Student: The target is an anti-sigma factor antagonist from Nocardia: MGYEGHSGCTADVIAVGGFVVVAAAGEVDSHTAPRLDAAVQQAVTRQPEQLIVDLSAVEFFDSSGMNVLVRALRQAGRVLVVAARPVRRVVEVTGLSTVFTLFDDIDAAVADAATHTNG

The starting design is a 66-residue minibinder: MSEREERATKLGIRLLRKVKKEIGGKFTEEDLEVVKKMRKEVRSMDEEEYEYQIKVLEDLLEDLEN

Folding the sequences together gives this model.
């Protein structure tokens, strides 16, 4: 897309281990959060029991990004977030680590998702 | 408890209760433990980080309450 040529944020819907994953990178702020939100909204159209949002490559994350995650909680059964600093710090300080399940990497999130599918 | 700890705690509890209500959940003792951890983090934050994190909390609450 032409407007995505700016340095800022990328967000894509992919599948990892049979689970829906939104993979994002760069900076999430009020200008770029709509890109993350669009990917999340695409992902939730499949009505997943568990949505994985991989933010491990995100280098800036503010209230705009947090709003996208909170909105996802209304639309998916569980929201699993892969995060490093600074994302993990914002989630922890806001106290929302009890409503998102946090992971250090995508493999850990996928492993947890597999145990919660009653498979 | 310091003024910054009191402010962060009040905002954190309001936010967590609001989010939990919107997803059909309840405020639990696990949530209280997370607020206690946040309070410890705020106590050791420098002023620049404190102001940033408070602004994140305030912006989230404003968006969710409007």
């Amino acid at each position: 897309m032409g407007y995505e040529g700016h340095s800022g944020c990328t967000a894509d819907v992919i599948a990892v281990g049979g689970f829906v994953v939104v993979a994002a990178a760069g900076e999430v702020d009020s200008h770029t959060a709509p890109r993350l939100d669009a990917a999340v909204q695409q992902a939730v159209t499949r009505q997943p029991e568990q949505l994985i949002v991989d933010l491990s490559a995100v280098e800036f994350f503010d209230s705009s990004g947090m709003n996208v995650l909170v909105r996802a909680l209304r639309q998916a059964g569980r929201v699993l977030v892969v995060a490093a600093r600074p994302v993990r710090r914002v989630v922890e300080v806001t106290g929302l680590s009890t409503v998102f399940t946090l992971f250090d990497d995508i493999d850990a999130a996928v492993a947890d998702a597999a145990t919660h599918t009653n498979g | 408890m310091s003024e910054r700890e009191e402010r962060a705690t009040k905002l954190g509890i309001r936010l967590l209760r609001k989010v939990k209500k919107e997803i059909g959940g309840k405020f639990t003792e696990e949530d209280l433990e997370v607020v206690k951890k946040m309070r410890k983090e705020v106590r050791s934050m420098d002023e620049e980080e404190y102001e940033y994190q408070i602004k994140v909390l305030e912006d989230l609450l404003e968006d969710l309450e409007n």

Where do they meet?

Tutor: The structures and outcomes here are all model predictions, untested by experiment. The binder's three helices cover a largely nonpolar target surface that includes Met66, Val70, Leu73, Val93, Leu96 and Val99. The target's Arg74 and Arg89 form salt bridges with the binder, while its Asn67 and Thr98 form hydrogen bonds. Each variant edits the best binder so far, the reference, and is compared with it.

Student: What do K20L and Q53Y do to the strength of the complex?

Tutor: They are predicted to weaken it greatly. Binder Leu20 still meets target Val99, and binder Tyr53 still meets target Val93, but binder Glu30 loses its packing against target Thr98. That modest change hardly explains the drop.

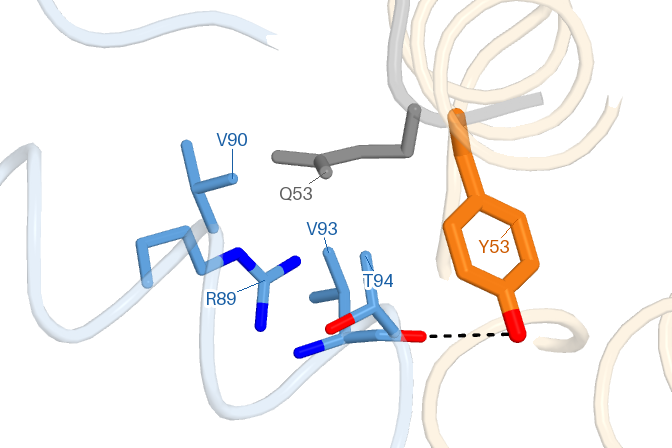
Q53Y beside target Val93 and Thr94, with the old side chain gray, the new one orange and target residues blue. Only one of the repeated predictions is pictured each time, with dashes for its possible hydrogen bonds; the discussion ignores those that don't recur across predictions.

Student: Suppose V19N, E30D and V56I are introduced. What happens to binding?

Tutor: It is expected to weaken sharply, and the binder cannot be placed reliably. In the reference, binder Val19 nestles against target Val70, Leu96 and Val99. Polar asparagine may suit that greasy patch poorly, though the other edits could contribute.

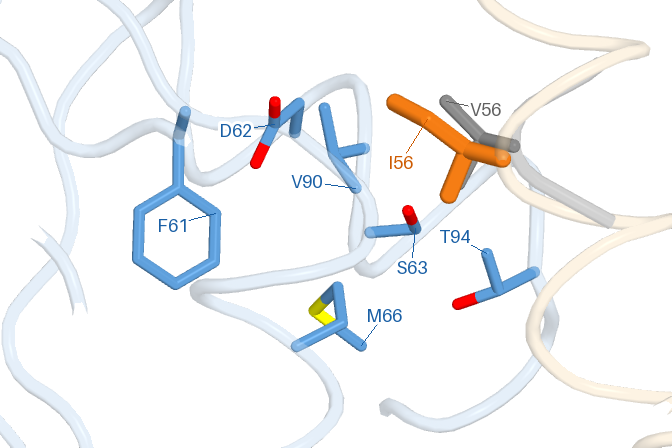
V56I near target Asp62, Ser63 and Val90.

Student: Does the variant with K20F and E41Q enhance binding?

Tutor: No, it reduces predicted binding. Binder Gln41 trades a salt bridge with target Arg89 for a hydrogen bond, and adds packing against target Glu92 and Val93. Binder Phe20 stays on target Val99, but binder Ile23 loses that contact, perhaps crowded by the ring.

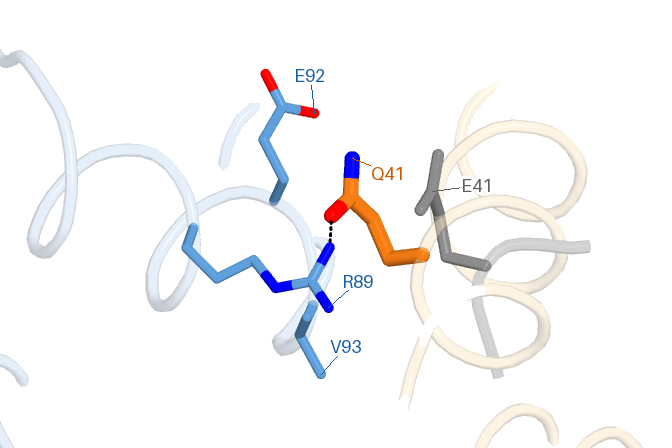
E41Q with target Arg89, Glu92 and Val93.

Student: In the model, do L15D, V34A and M45Q tighten or loosen the complex?

Tutor: They loosen the modelled complex severely, leaving no dependable arrangement. Binder Leu15 originally rests on target Leu96, binder Val34 on target Gly95 and Thr98, and binder Met45 on target Val93. Each edit removes nonpolar surface, and burying aspartate's charge could be especially costly.

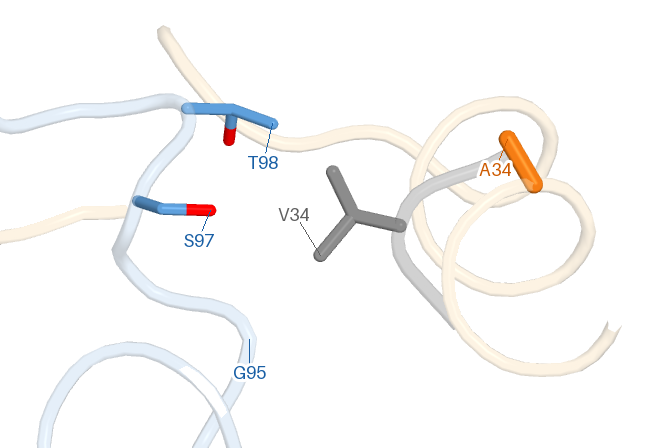
V34A, overlaid on the reference pose, near target Gly95, Ser97 and Thr98.

Student: Hypothetically, would V34T and L60R make binding worse or better?

Tutor: Much worse, by prediction, with no trustworthy placement. Binder Leu60, on helix 3, normally lies against target Ser63, Met66 and Asn67, where a long, charged arginine may fit badly. Threonine also makes binder position 34 more polar, so the cause is uncertain.

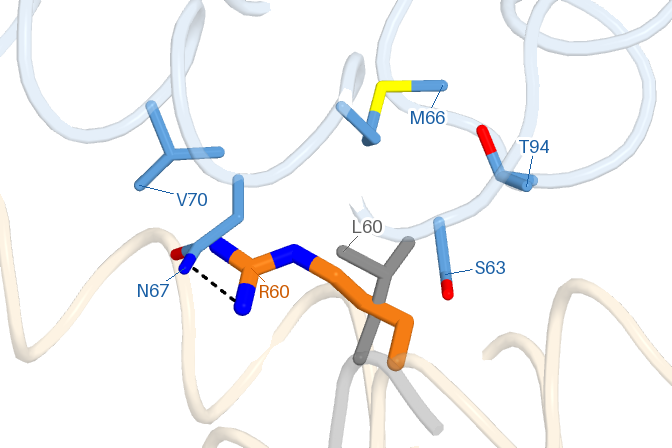
L60R beside target Ser63, Met66 and Asn67.

Student: True or false: V19F, Q53L and L60T together strengthen binding.

Tutor: False; predicted binding gets far weaker. Binder Phe19 and Leu53 retain their partners, but the smaller binder Thr60 keeps only target Met66, losing Ser63 and Asn67. Binder Asp31 also loses its hydrogen bond to target Thr98. Adding bulk in one place while removing it elsewhere may unsettle the fit.

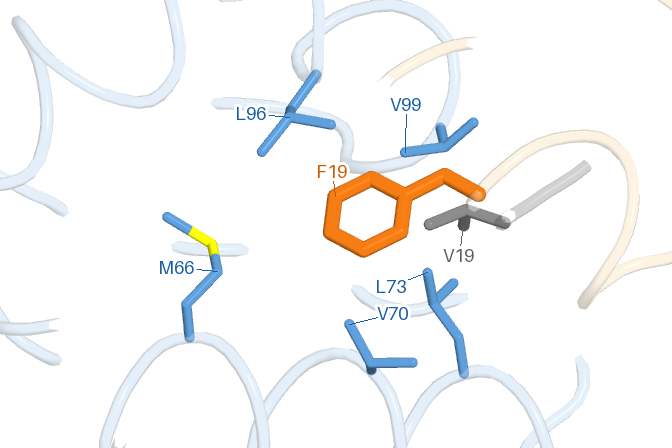
V19F among target Val70, Leu96 and Val99.

Student: What do E41M and V56I do to the strength of the complex?

Tutor: They are predicted to strengthen it, and this variant becomes the reference. On helix 2, binder Met41 gives up the salt bridge and lies along target Arg89, Glu92 and Val93. On helix 3, binder Ile56 reaches target Asp62 and Val90 as well as Ser63. Broader packing plausibly outweighs the lost charge pair.

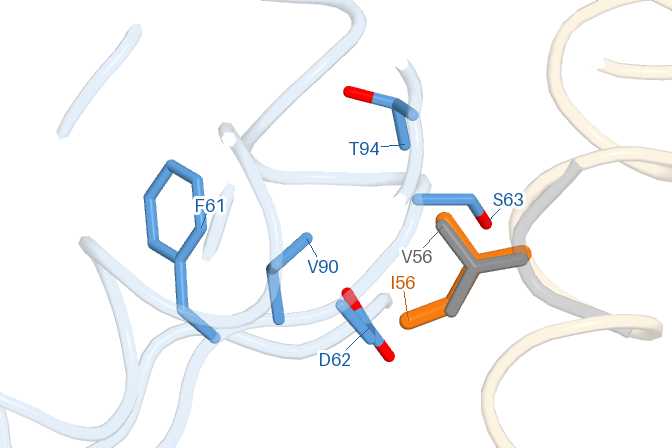
V56I with target Asp62, Ser63 and Val90.

Student: Suppose M41F and Q53L are introduced. What happens?

Tutor: Binding is expected to weaken. Binder Phe41 still covers target Glu92 and Val93, but meets target Arg89 through a backbone hydrogen bond instead of packing. Binder Leu53 keeps target Val93, while binder Glu30 and Asp31 lose packing against target Thr98. A rigid ring may adapt less well than methionine.

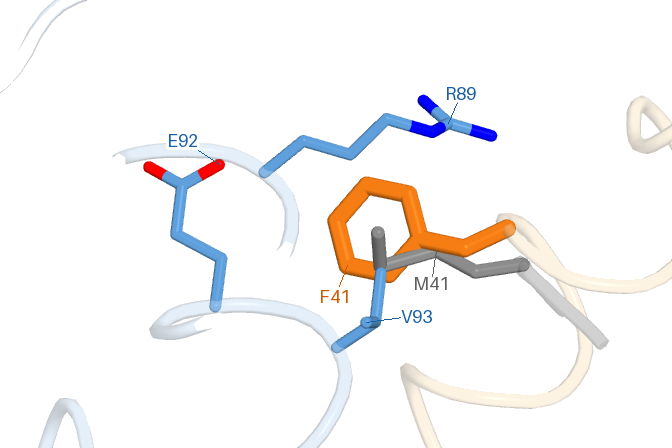
M41F beside target Arg89, Glu92 and Val93.

Student: Does the variant with V34A and Y52F enhance binding?

Tutor: Yes, it enhances predicted binding, and both edits join the reference. Binder Ala34 only grazes target Gly95, Ser97 and Thr98. Binder Phe52 loses tyrosine's hydrogen bond to the backbone of target Phe61, but keeps target Phe60 and gains Asp62. Binder Asp59 now meets target Ser63. Trimming these side chains may let the helices settle better.

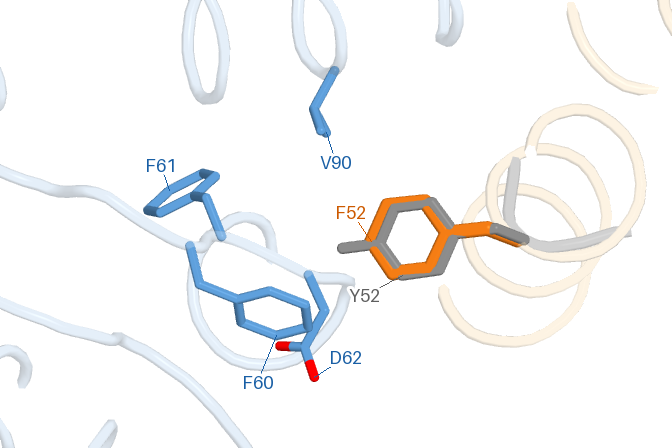
Y52F near target Phe60, Phe61 and Asp62.

Student: In the model, do E30N and I56K tighten or loosen the complex?

Tutor: They loosen the modelled complex considerably. Binder position 30 merely brushes target Thr98 either way. Binder Lys56, however, only skims target Asp62, Ser63 and Val90, where isoleucine sits snugly. Losing that packing seems the likelier cause.

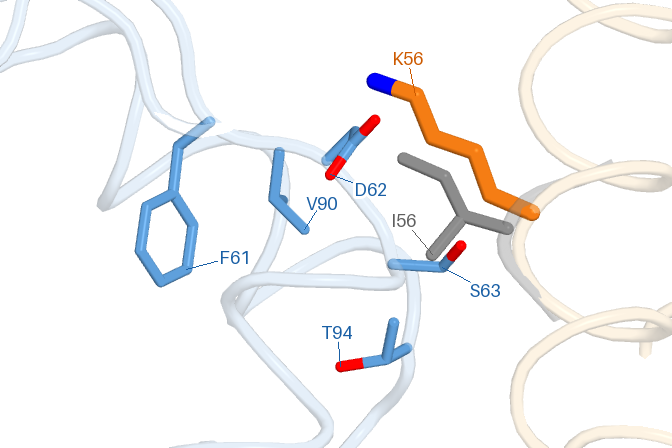
I56K beside target Asp62, Ser63 and Val90.

Student: Hypothetically, would E30N and D63Q make binding worse or better?

Tutor: Neither; predicted binding is about the same, so the reference stays. Binder Gln63 preserves aspartate's hydrogen bond and packing with target Asn67, and binder Asn30 remains peripheral. Tolerance of E30N here points further toward I56K as the previous variant's problem.

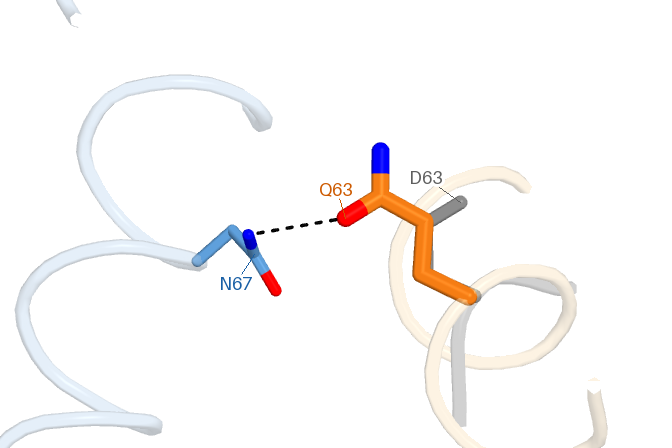
D63Q with target Asn67.

Student: True or false: L16F and K37Q strengthen binding.

Tutor: False; computed binding gets much weaker. Binder Phe16 keeps target Gly95 and adds Leu96, but binder Gln37 loses lysine's salt bridge to target Glu92. Binder Asp59 also separates from target Ser63. The lost polar contacts may outweigh the added packing.

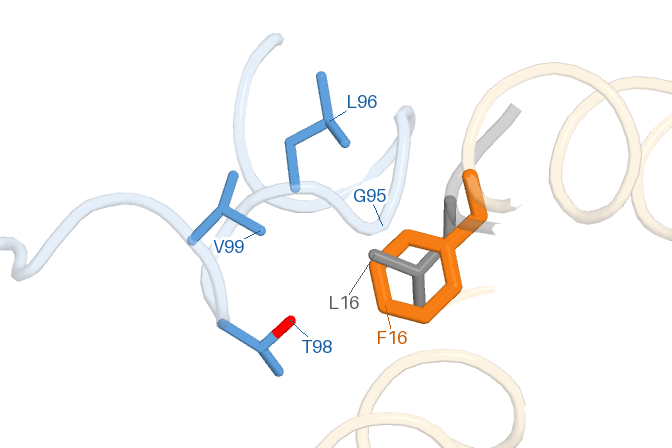
L16F near target Gly95 and Leu96.

Student: What do V19D and L60R do to the strength of the complex?

Tutor: They are predicted to weaken it drastically, and no reliable arrangement emerges. In the reference, binder Val19 covers target Leu96 and Val99, and binder Leu60 covers target Met66 and Asn67. Both edits bring charge toward nonpolar surface, which probably cannot repay the cost of shedding water.

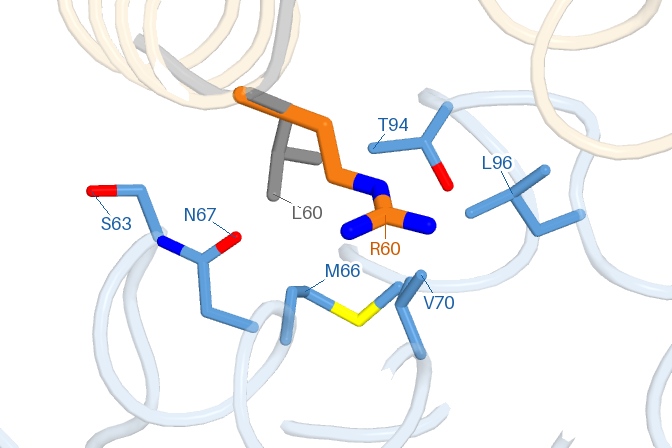
L60R, overlaid on the reference pose, near target Met66, Asn67 and Val70.

Student: Suppose I23K and I56K are introduced. What happens?

Tutor: Binding is expected to fall steeply. Binder Lys23 exchanges packing against target Leu73 and Val99 for hydrogen bonds to the backbone of target Leu73, Ala76 and Gly77. Binder Lys56 retains only target Ser63. The new hydrogen bonds apparently cannot replace the isoleucines' fit.

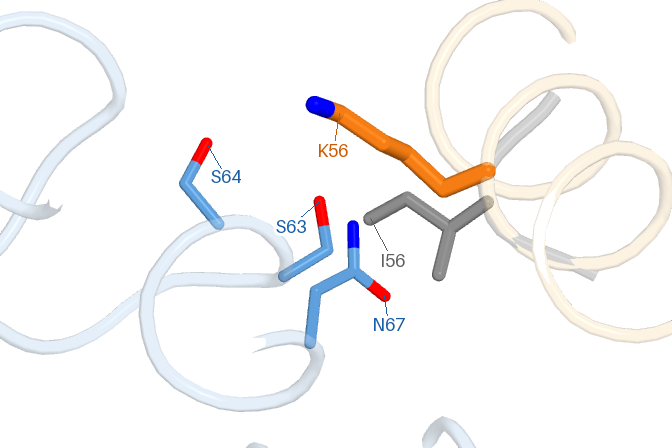
I56K, with the reference binder overlaid on the new pose, near target Ser63, Ser64 and Asn67.

Student: Does the variant with K20L, K37Y and I56L enhance binding?

Tutor: No, it greatly reduces predicted binding. Binder Leu20 and Leu56 keep their partners, while binder Tyr37 touches target Glu92 without the salt bridge. Losing that bridge again accompanies a large drop, though the lost charge at binder position 20 or leucine's different branching at 56 could also matter.

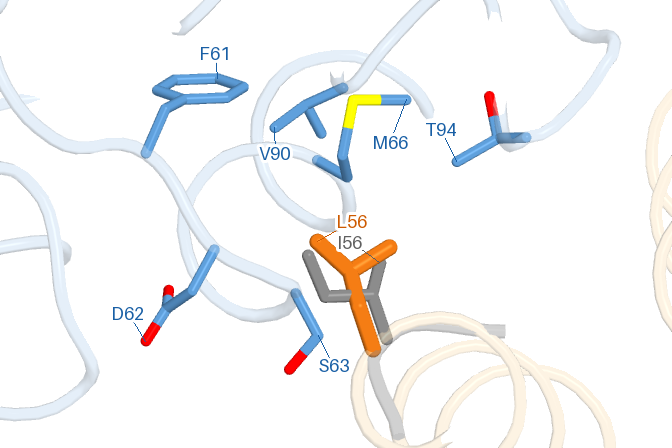
I56L among target Asp62, Ser63 and Val90.

Student: In the model, do D59L and L60K tighten or loosen the complex?

Tutor: They loosen the modelled complex markedly. Binder Leu59 touches target Ser63 but loses aspartate's hydrogen bond. Binder Lys60 hydrogen-bonds to target Asn67 and reaches Val70, yet leaves target Met66. These neighboring positions seem to prefer their original order, polar then nonpolar.

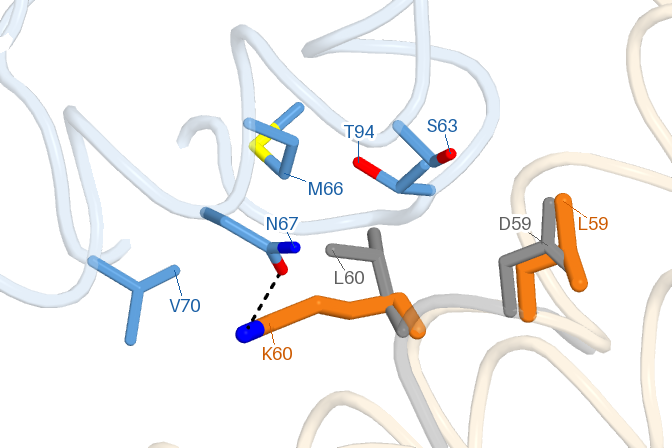
L60K and D59L beside target Ser63, Met66, Asn67 and Val70.

Student: Hypothetically, would K20R, E22Y and L57I make binding worse or better?

Tutor: Better, by prediction, and all three are kept. On helix 1, binder Arg20 retains target Val99 and adds a hydrogen bond to the backbone of target Thr98. Binder Tyr22 replaces a salt bridge to target Arg74 with packing across target Val70, Arg71 and Arg74. Binder Ile57 keeps target Thr94. Arginine's reach and tyrosine's broad face may both help, but no edit is isolated.

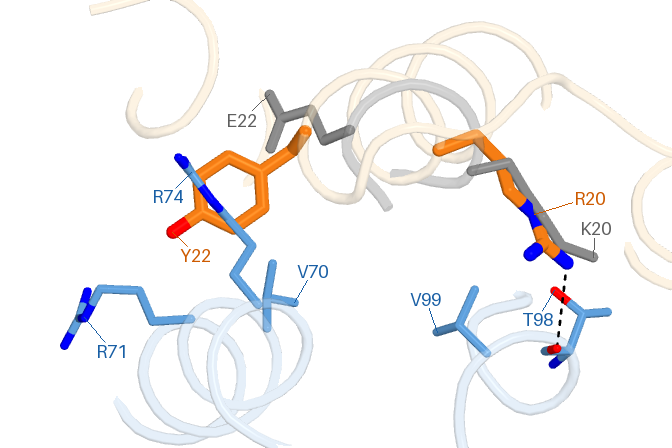
E22Y and K20R with target Val70, Arg71, Arg74, Thr98 and Val99.

Student: Which design is best overall?

Tutor: The one carrying K20R, E22Y, V34A, E41M, Y52F, V56I and L57I. Its interface is confidently modelled, and its predicted binding is far better than the starting design's. Its sequence is: MSEREERATKLGIRLLRKVRKYIGGKFTEEDLEAVKKMRKMVRSMDEEEYEFQIKIIEDLLEDLEN

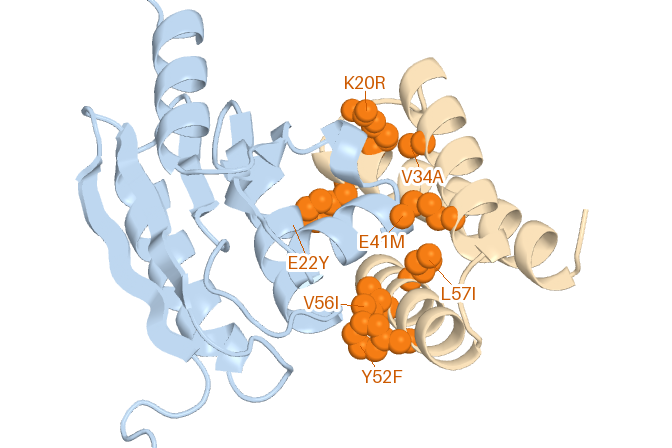
The final complex, with the target pale blue, the binder pale orange and side chains that differ from the start as orange spheres.

Student: What does this target want from a binder?

Tutor: The predictions favor closely fitted nonpolar side chains at the heart of the interface, although the combined edits make each position's role an inference. Binder Val19 and Ile23 cover target Leu73, Leu96 and Val99; binder Ile56 reaches target Val90; and binder Leu60 covers target Met66. Around these, they favor flexible binder Met41 along target Arg89, Glu92 and Val93, small Ala34 opposite target Gly95, and aromatic rings at binder positions 22 and 52.

They also favor selected polar contacts: binder Arg20 with the backbone of target Thr98, and a hydrogen-bonding side chain at binder position 63 for target Asn67. Binder Lys37 and Asp59 seem worth keeping, though their salt bridge and hydrogen bond do not persist in the final model.

The predictions disfavor variants with charge at binder positions 15, 19, 23, 56 or 60, leucine or phenylalanine at 20, or phenylalanine at 16, 19 or 41. They can favor trading a salt bridge for broader packing, but not trading central packing for new hydrogen bonds.